# Substitutions in a minibinder against a Corynebacterium HEPN domain

The target is a SAV-6107-like HEPN domain-containing protein from Corynebacterium.

Target sequence: MSSVISATTGTVMGAASHHGQGTKRVGSFLSAAESLLASASAHLGEGKCDLALEDAYRAALRVAGAVNASSPVIARRKRLPTSAWDKLSLTGEVGKGWAVQFKRYSALRGRVASGIVEHPPRADVVALLDLAYAFYDDAVFGPDGAAVA

Starting binder: MNISEEELAAGMRRMPGHDSEDFEYNEEVAVAFAKRNGIEVRSKEDAKELVELMKKVNRKIVAEQ

Predicted starting complex, target first:
Amino acid sequence: MSSVISATTGTVMGAASHHGQGTKRVGSFLSAAESLLASASAHLGEGKCDLALEDAYRAALRVAGAVNASSPVIARRKRLPTSAWDKLSLTGEVGKGWAVQFKRYSALRGRVASGIVEHPPRADVVALLDLAYAFYDDAVFGPDGAAVA
Amino acid sequence: MNISEEELAAGMRRMPGHDSEDFEYNEEVAVAFAKRNGIEVRSKEDAKELVELMKKVNRKIVAEQ
């Protein structure tokens, strides 16, 4: 866990103790996301678009897990939705924006996993993977990335 | 529709995504899964029942990991 970008944690008033308790979980989520992004890229390069799509989607879920784990809003709630995207939406307008974009892929993921779509269009998989990488970069390096890193 | 949770779980573990959290189940997905695994779904009510059972089994599989 690097402090290179974490200098901005001071902009989150009163949340330091929650961030300290959740740092190990956040790191675990981001490490898993990085591995899944690498795996998705490898599958895409091999033409295995169905596997690439699943790994890219799971990577995005892991990034959402990291954001949710570091969120004071999530930590304070007595009742939480079960969906990672619905939790992410509760974290703020930035999280809501990411959640809306990724939720558009839920139906395609289900159809591919169930064999309804054997070969998802490469363009859709590339778009999802690019979005997942952008989400990862935002969570680590963006304005609020210090809270996640 | 007569399938044990164990038989359903075995089928689900063979399919990408069914061992992952936040997998979205609906009647279309359940019917396609049933067809590939030899499960008879004769009505919309059967499909709805299968959706709920798959969600339950998915949660158990994820919890094992």
């Amino acid at each position: 866990m690097s402090s290179v970008i974490s200098a901005t944690t001071g902009t989150v008033m009163g949340a330091a103790s929650h961030h300290g308790q959740g740092t190990k979980r956040v790191g675990s989520f981001l490490s898993a996301a990085e591995s899944l992004l690498a795996s998705a890229s490898a599958h895409l390069g091999e033409g295995k678009c169905d596997l690439a799509l699943e790994d890219a989607y799971r990577a995005a879920l892991r990034v959402a897990g990291a954001v949710n784990a570091s969120s004071p809003v999530i930590a304070r709630r007595k009742r939480l939705p079960t969906s990672a995207w619905d939790k992410l939406s509760l974290t703020g307008e930035v999280g809501k924006g990411w959640a809306v974009q990724f939720k558009r892929y839920s139906a395609l993921r289900g159809r591919v996993a169930s064999g309804i779509v054997e070969h998802p269009p490469r363009a859709d998989v590339v778009a999802l993977l690019d979005l997942a990488y952008a989400f990862y970069d935002d969570a680590v390096f963006g304005p609020d990335g210090a809270a996640v890193a | 529709m007569n399938i044990s949770e164990e038989e359903l779980a075995a089928g689900m573990r063979r399919m990408p995504g069914h061992d992952s959290e936040d997998f979205e189940y609906n009647e279309e997905v359940a019917v396609a899964f049933a067809k590939r695994n030899g499960i008879e779904v004769r009505s919309k009510e059967d499909a709805k029942e299968l959706v709920e059972l798959m969600k339950k089994v998915n949660r158990k599989i994820v919890a094992e990991q």

All structures and binding effects here are computed, and none has been tested experimentally.

## Step 1: Glu28Tyr and Arg36Thr

Glu28Tyr with Arg36Thr gives a poorer predicted binder, so the starting design remains the template. In the binder's second helix, Glu28 forms a salt bridge with target Arg111 and rests against Ile116, while Arg36 hydrogen-bonds to the target's Ser114 backbone. Tyrosine lacks the charge and threonine probably lacks the reach, but the variant cannot be placed reliably, and either could be responsible.

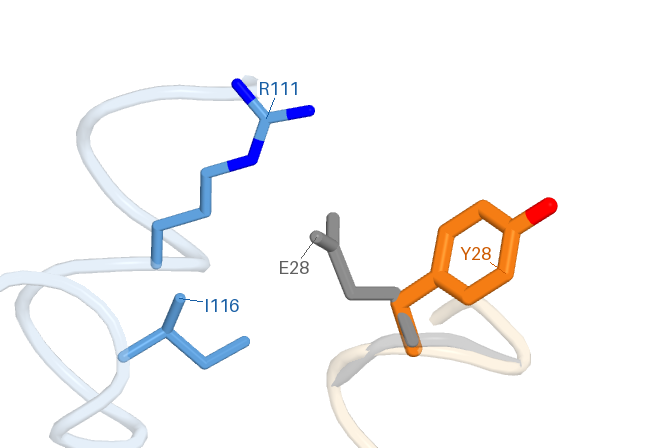
Glu28Tyr overlaid on the template's pose near Arg111 and Ile116, with the old side chain gray, the new one orange and target residues blue. These views use one predicted model apiece and draw its polar contacts as dashes; some don't hold up in repeat predictions, and the text doesn't count them.

## Step 2: Phe23Glu

With Phe23Glu, the design is predicted to bind more weakly, and its position becomes uncertain. The binder's loop residue Phe23 lies against Arg109, Gly110 and Ala113 on a target helix. Despite the arginine, this patch probably prefers a nonpolar ring to a charge.

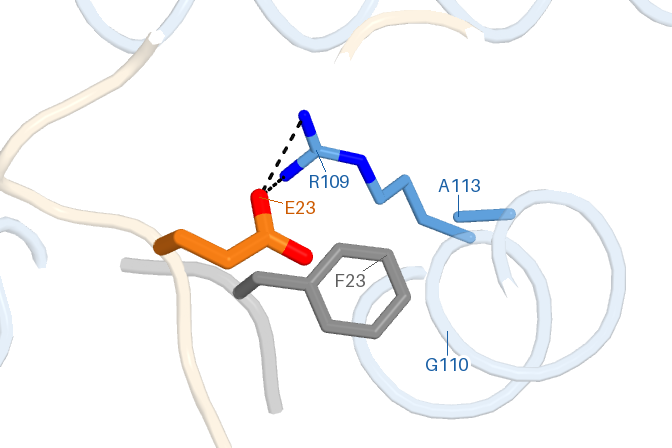
Phe23Glu with target Arg109, Gly110 and Ala113.

## Step 3: Ser20Thr

Ser20Thr makes a much better predicted binder and becomes the template. Serine in this binder loop touches target Arg58 and hydrogen-bonds to Arg109. Threonine keeps both interactions and also reaches Leu61, plausibly because its extra methyl group fills nonpolar space. Binder Met15 and Pro16 also gain contact with target Ala113, and binder Asp22 with target Trp85.

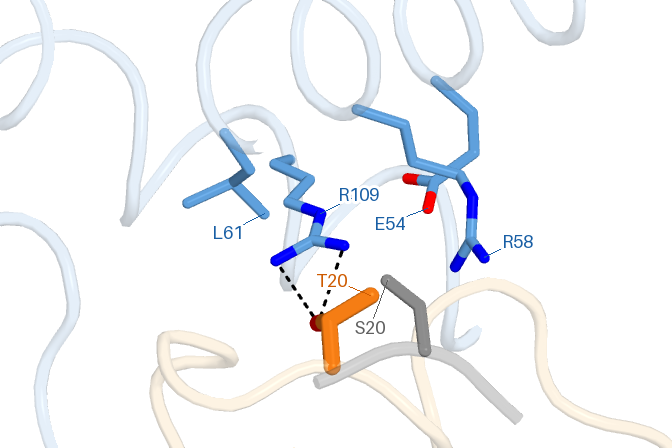
Ser20Thr among target Glu54, Arg58, Leu61 and Arg109.

## Step 4: Glu28Asp

Shortening Glu28 to aspartate weakens predicted binding. The salt bridge with target Arg111 survives, but the contact with Ile116 is lost. Charge alone therefore seems insufficient, and glutamate's extra methylene probably supplies useful packing.

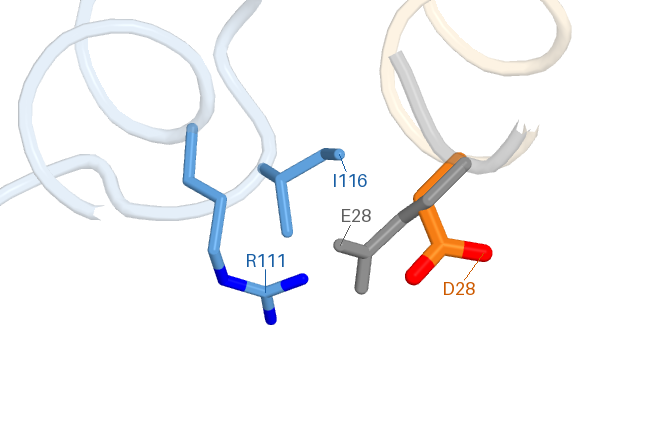
Glu28Asp beside target Arg111 and Ile116.

## Step 5: Glu28Asn

Glu28Asn is a much poorer predicted binder, with no dependable placement. Asparagine is short like aspartate and also neutral, so it cannot form a salt bridge with target Arg111. The larger setback suggests that both charge and length matter.

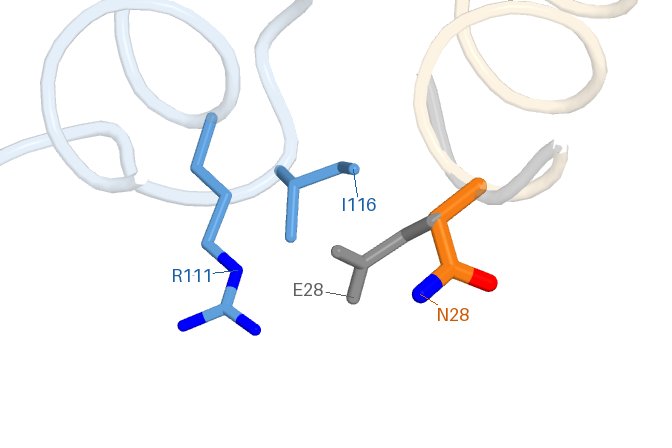
Glu28Asn superimposed on the template's pose near target Arg111 and Ile116.

## Step 6: Arg36Lys and Asn58His

Together, Arg36Lys and Asn58His are predicted to tighten binding, and both enter the template. Binder Arg36 by now only grazes target Ala113, Ser114 and Gly115, and lysine makes no lasting contact. In the binder's third helix, His58 brushes target Thr82, where asparagine had no steady partner.

The clearer changes lie in the binder loop. Glu21 gains a backbone hydrogen bond with target Ala84 and a salt bridge with Lys87. Asp22 gains a hydrogen bond to target Tyr57 but loses its Ser83 packing and its bond to the Ala84 backbone. Binder Gly17 loses its backbone bond to target Glu54. The benefit may be indirect and cannot be assigned to either substitution.

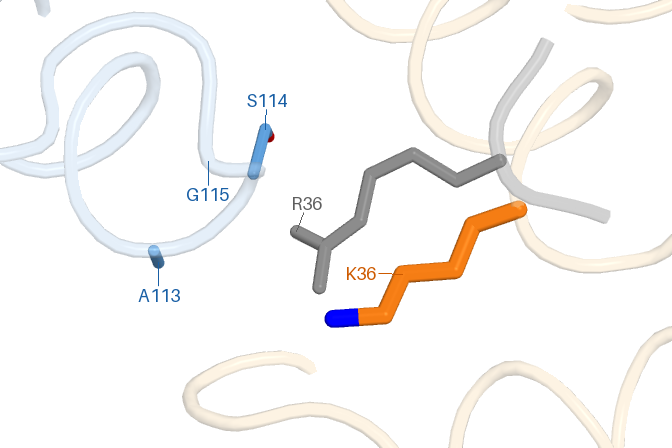
Arg36Lys near target Ala113, Ser114 and Gly115.

## Step 7: Ala32Arg

Ala32Arg is predicted to bind much more weakly. In the binder's second helix, alanine sits against target Ile116. Arginine keeps that contact, touches Ser114 and hydrogen-bonds to the Gly115 backbone. However, the binder loop reverts to its earlier contacts, losing its new links to target Ala84, Lys87 and Tyr57. The larger side chain may gain locally at the expense of the overall fit.

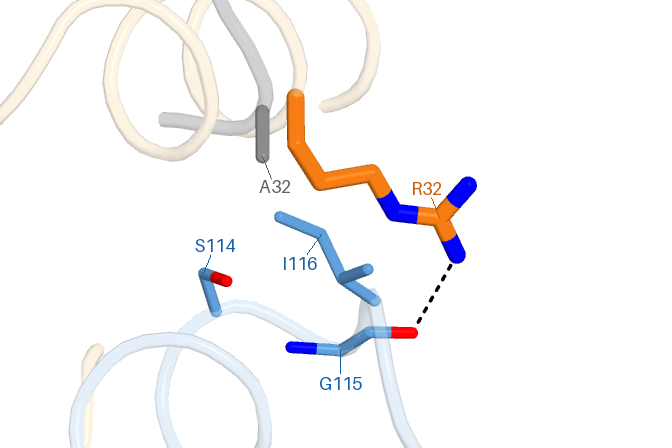
Ala32Arg with target Ser114, Gly115 and Ile116.

## Step 8: Arg59Gln

Arg59Gln leaves predicted binding about the same, and the template keeps arginine. From the binder's third helix, Arg59 leans on Thr82 in a target loop, which glutamine only skims. This contact appears to contribute little.

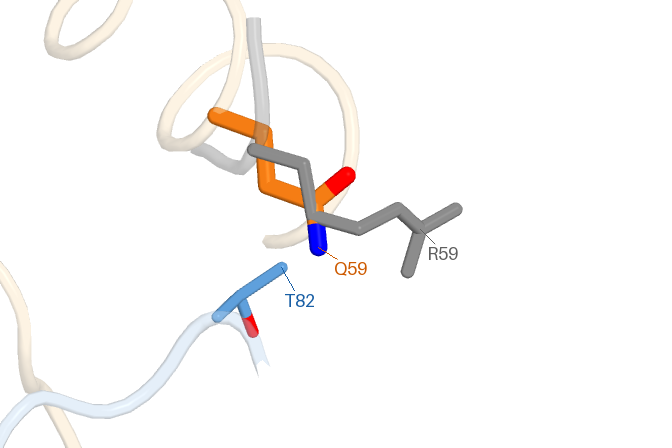
Arg59Gln beside target Thr82.

## Step 9: Glu21Asn and Asp22Leu

Combining Glu21Asn and Asp22Leu yields a far poorer predicted binder without a well-defined pose. Binder Glu21 loses the charge that pairs with target Lys87. Binder Asp22 hydrogen-bonds to target Tyr57 and Ser83 while nestling against Leu61 and Trp85. Leucine might suit those nonpolar neighbors, but its side chain cannot hydrogen-bond. The individual effects remain unresolved.

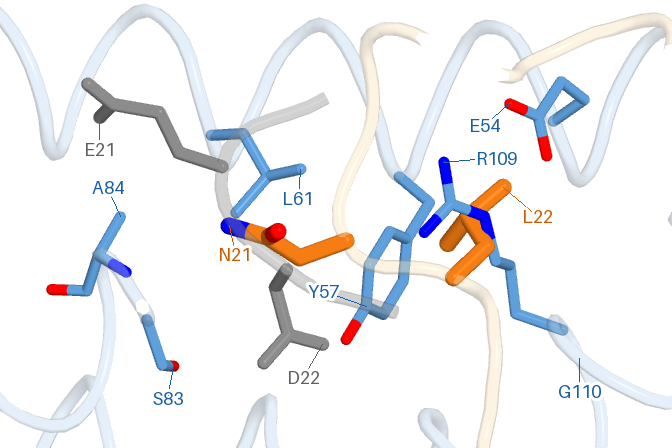
Glu21Asn and Asp22Leu laid onto the template's pose near target Tyr57, Leu61, Ser83, Ala84 and Arg109.

## Step 10: Asp19Glu and Val62Leu

Predicted binding is much weaker with Asp19Glu and Val62Leu. In the binder loop, Glu19 retains aspartate's salt bridge with target Arg58. In the third helix, Leu62 only grazes target Thr82, where valine fits closely. These modest contact changes do not explain so large a loss.

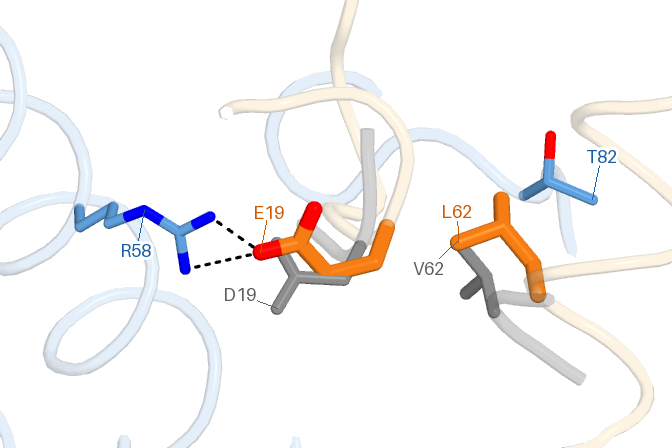
Asp19Glu and Val62Leu with target Arg58 and Thr82.

## Step 11: Gly17Asp

Gly17Asp produces a much poorer predicted binder whose placement is unresolved. This binder loop glycine makes only light contact with target Glu54, Arg58 and Arg109. Aspartate could crowd the site, repel Glu54 or disfavor a backbone shape that glycine permits.

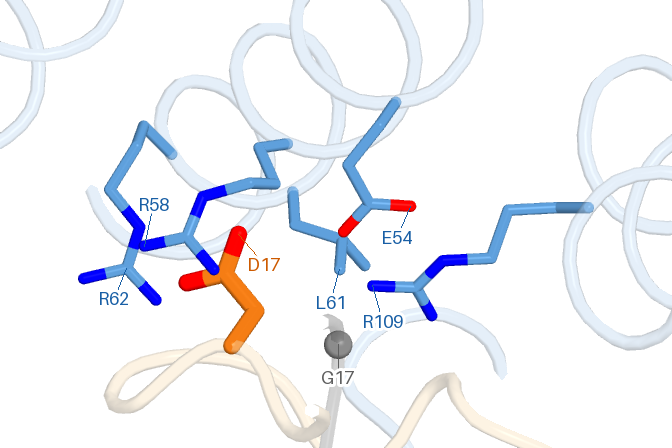
Gly17Asp overlaid on the template's pose near target Glu54, Arg58 and Arg109.

## Step 12: Phe23Tyr

The Phe23Tyr variant is predicted to bind far more weakly and has no reliable pose. It adds only a hydroxyl to the ring that covers target Arg109, Gly110 and Ala113. Alongside the glutamate result, this suggests a snug site with little tolerance for polar groups.

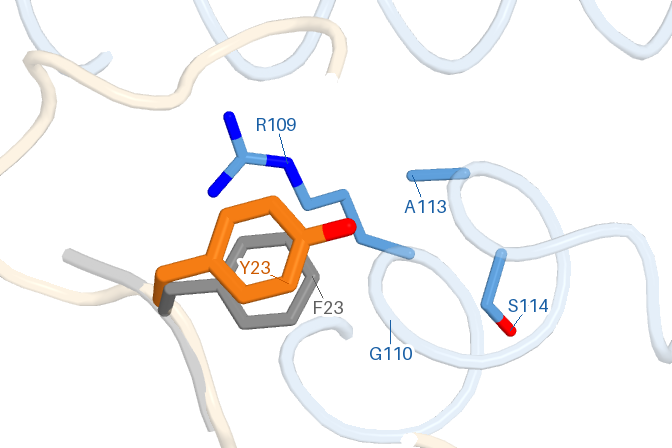
Phe23Tyr with target Arg109, Gly110, Ala113 and Ser114.

## Step 13: Met15Leu and Asn26Thr

Met15Leu with Asn26Thr is a better predicted binder, and both loop substitutions are carried forward. Methionine here only brushes target Ala113 and Ser114, whereas leucine settles against Ala113. Neither residue at binder position 26 makes steady target contact. Binder Glu21 switches its salt bridge from target Lys87 to Arg62, and binder Val29 gains contact with target Ser114. Improved nonpolar packing is plausible, though Thr26 could also help by shaping the loop.

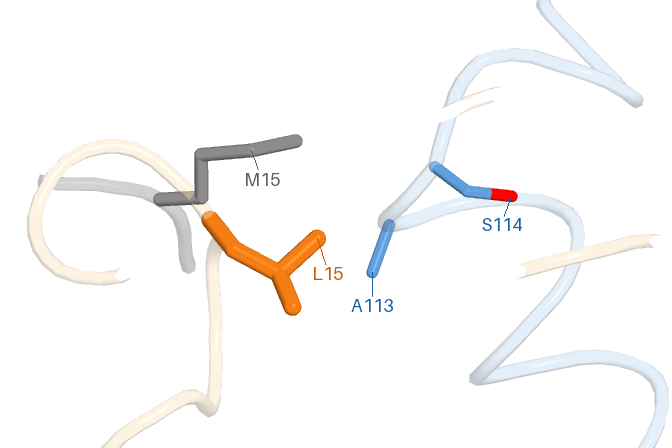
Met15Leu beside target Ala113 and Ser114.

## Step 14: Glu21Asn and Phe23Tyr

Pairing Glu21Asn with Phe23Tyr greatly weakens predicted binding and leaves the pose in doubt. Asparagine removes the charge facing target Arg62, and tyrosine again makes the ring at target Gly110 more polar. Phe23Tyr was already very costly alone, so this step says little about Asn21.

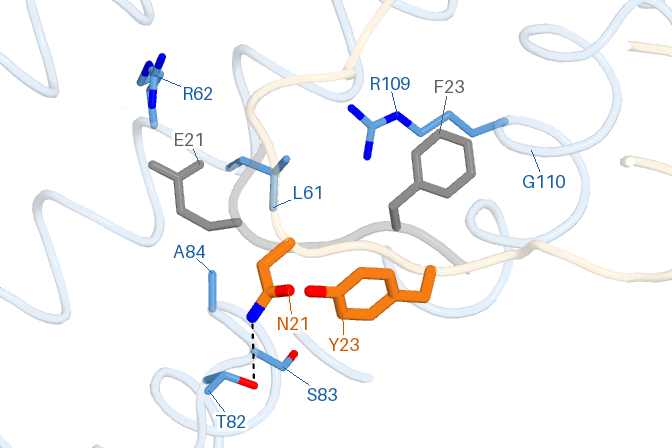
Glu21Asn and Phe23Tyr near target Arg62, Ala84, Arg109 and Gly110.

## Step 15: Asp22Ala

Asp22Ala is a far poorer predicted binder. Alanine still touches target Leu61 and Trp85, but the hydrogen bonds to Tyr57 and Ser83 disappear, as does the backbone bond to Arg109. Binder Glu21 trades target Arg62 for Lys87 and releases Ala84, while binder Pro16 leaves target Glu54. The carboxylate appears to anchor the surrounding loop.

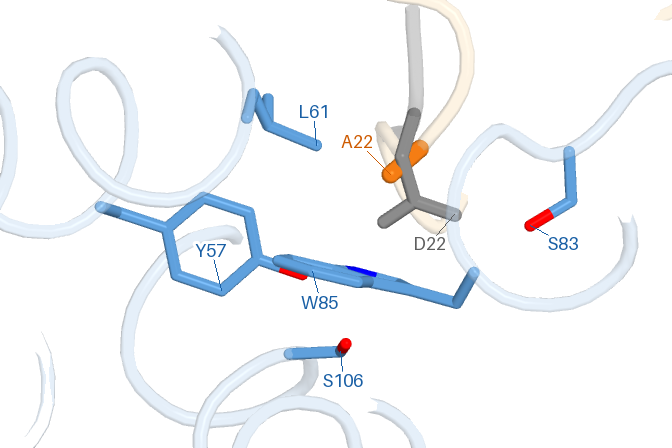
Asp22Ala among target Tyr57, Leu61, Ser83 and Trp85.

## Step 16: Asp19Tyr

With Asp19Tyr, the design is predicted to bind much more weakly and cannot be positioned with confidence. A bulky, neutral ring replaces the binder's salt-bridge partner for target Arg58. Both lost charge and added size could contribute.

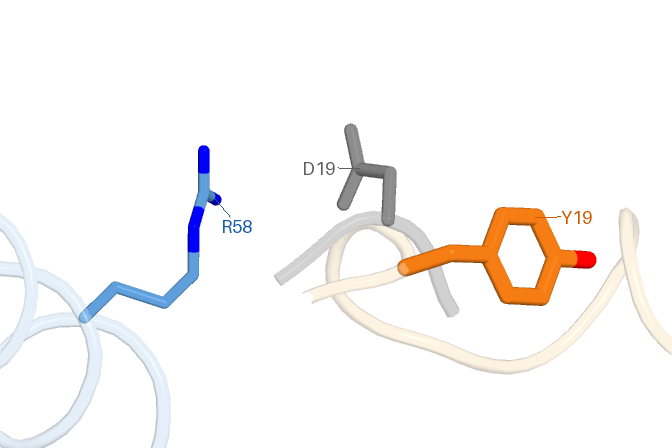
Asp19Tyr superimposed on the template's pose beside target Arg58.

## Step 17: Thr20Val and Glu21Asp

Thr20Val plus Glu21Asp makes a much poorer predicted binder with an uncertain pose. Valine resembles threonine in shape but lacks a hydroxyl to hydrogen-bond with target Arg109. Aspartate keeps glutamate's charge but may fall short of target Arg62. Either could account for the decline.

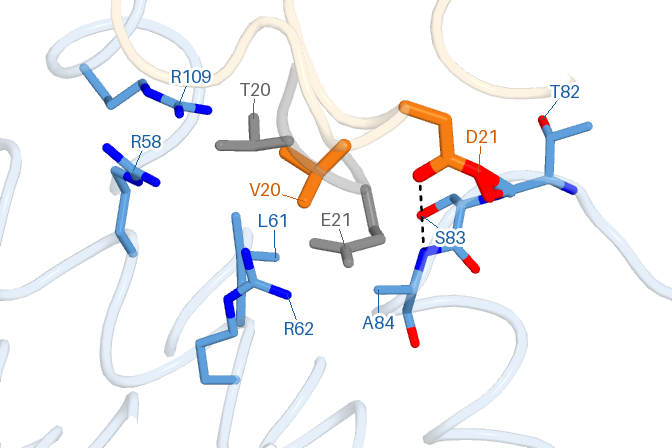
Thr20Val and Glu21Asp laid onto the template's pose near target Arg58, Leu61, Arg62, Ala84 and Arg109.

## The final design

The best design is the template from step 13, carrying Met15Leu, Ser20Thr, Asn26Thr, Arg36Lys and Asn58His. It is predicted to bind much more tightly than the starting design, with a confidently modeled interface.

Final binder: MNISEEELAAGMRRLPGHDTEDFEYTEEVAVAFAKKNGIEVRSKEDAKELVELMKKVHRKIVAEQ

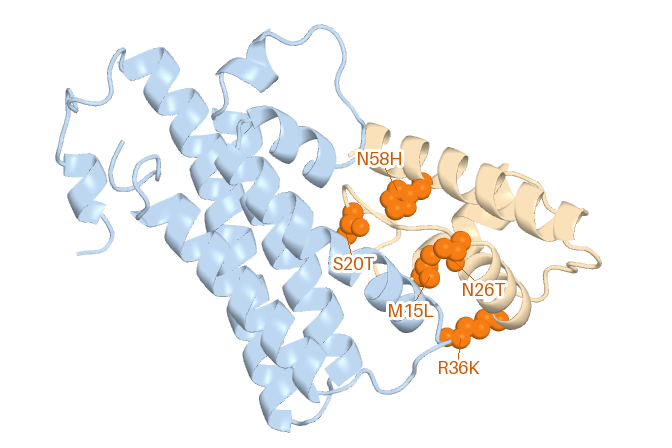
The final complex, with the target pale blue, the binder pale orange and side chains that differ from the start as orange spheres.

## What this target wants

The predictions favor an acidic binder loop fitted against the target's arginine-rich helices. Binder Asp19 pairs with target Arg58, and binder Glu21 with target Arg62. Thr20 offers a hydroxyl to target Arg109 and nonpolar contact to Leu61. Asp22 needs its polar side chain for target Tyr57 and Ser83, and Phe23 is best left a plain aromatic ring over target Gly110 and Ala113. Binder Leu15 and Pro16 add packing at Ala113, while Glu24 hydrogen-bonds to target Ser106 and Ala107, although Pro16 and Glu24 were never varied.

In the binder's second helix, the predictions favor glutamate at 28, long enough to engage both target Arg111 and Ile116, and alanine over arginine at 32. Position 59 tolerates glutamine. They disfavor replacing Gly17 with aspartate, adding polarity at 23, removing the carboxylate at 19, 22 or 28, and gaining a local contact at the cost of the loop's fit.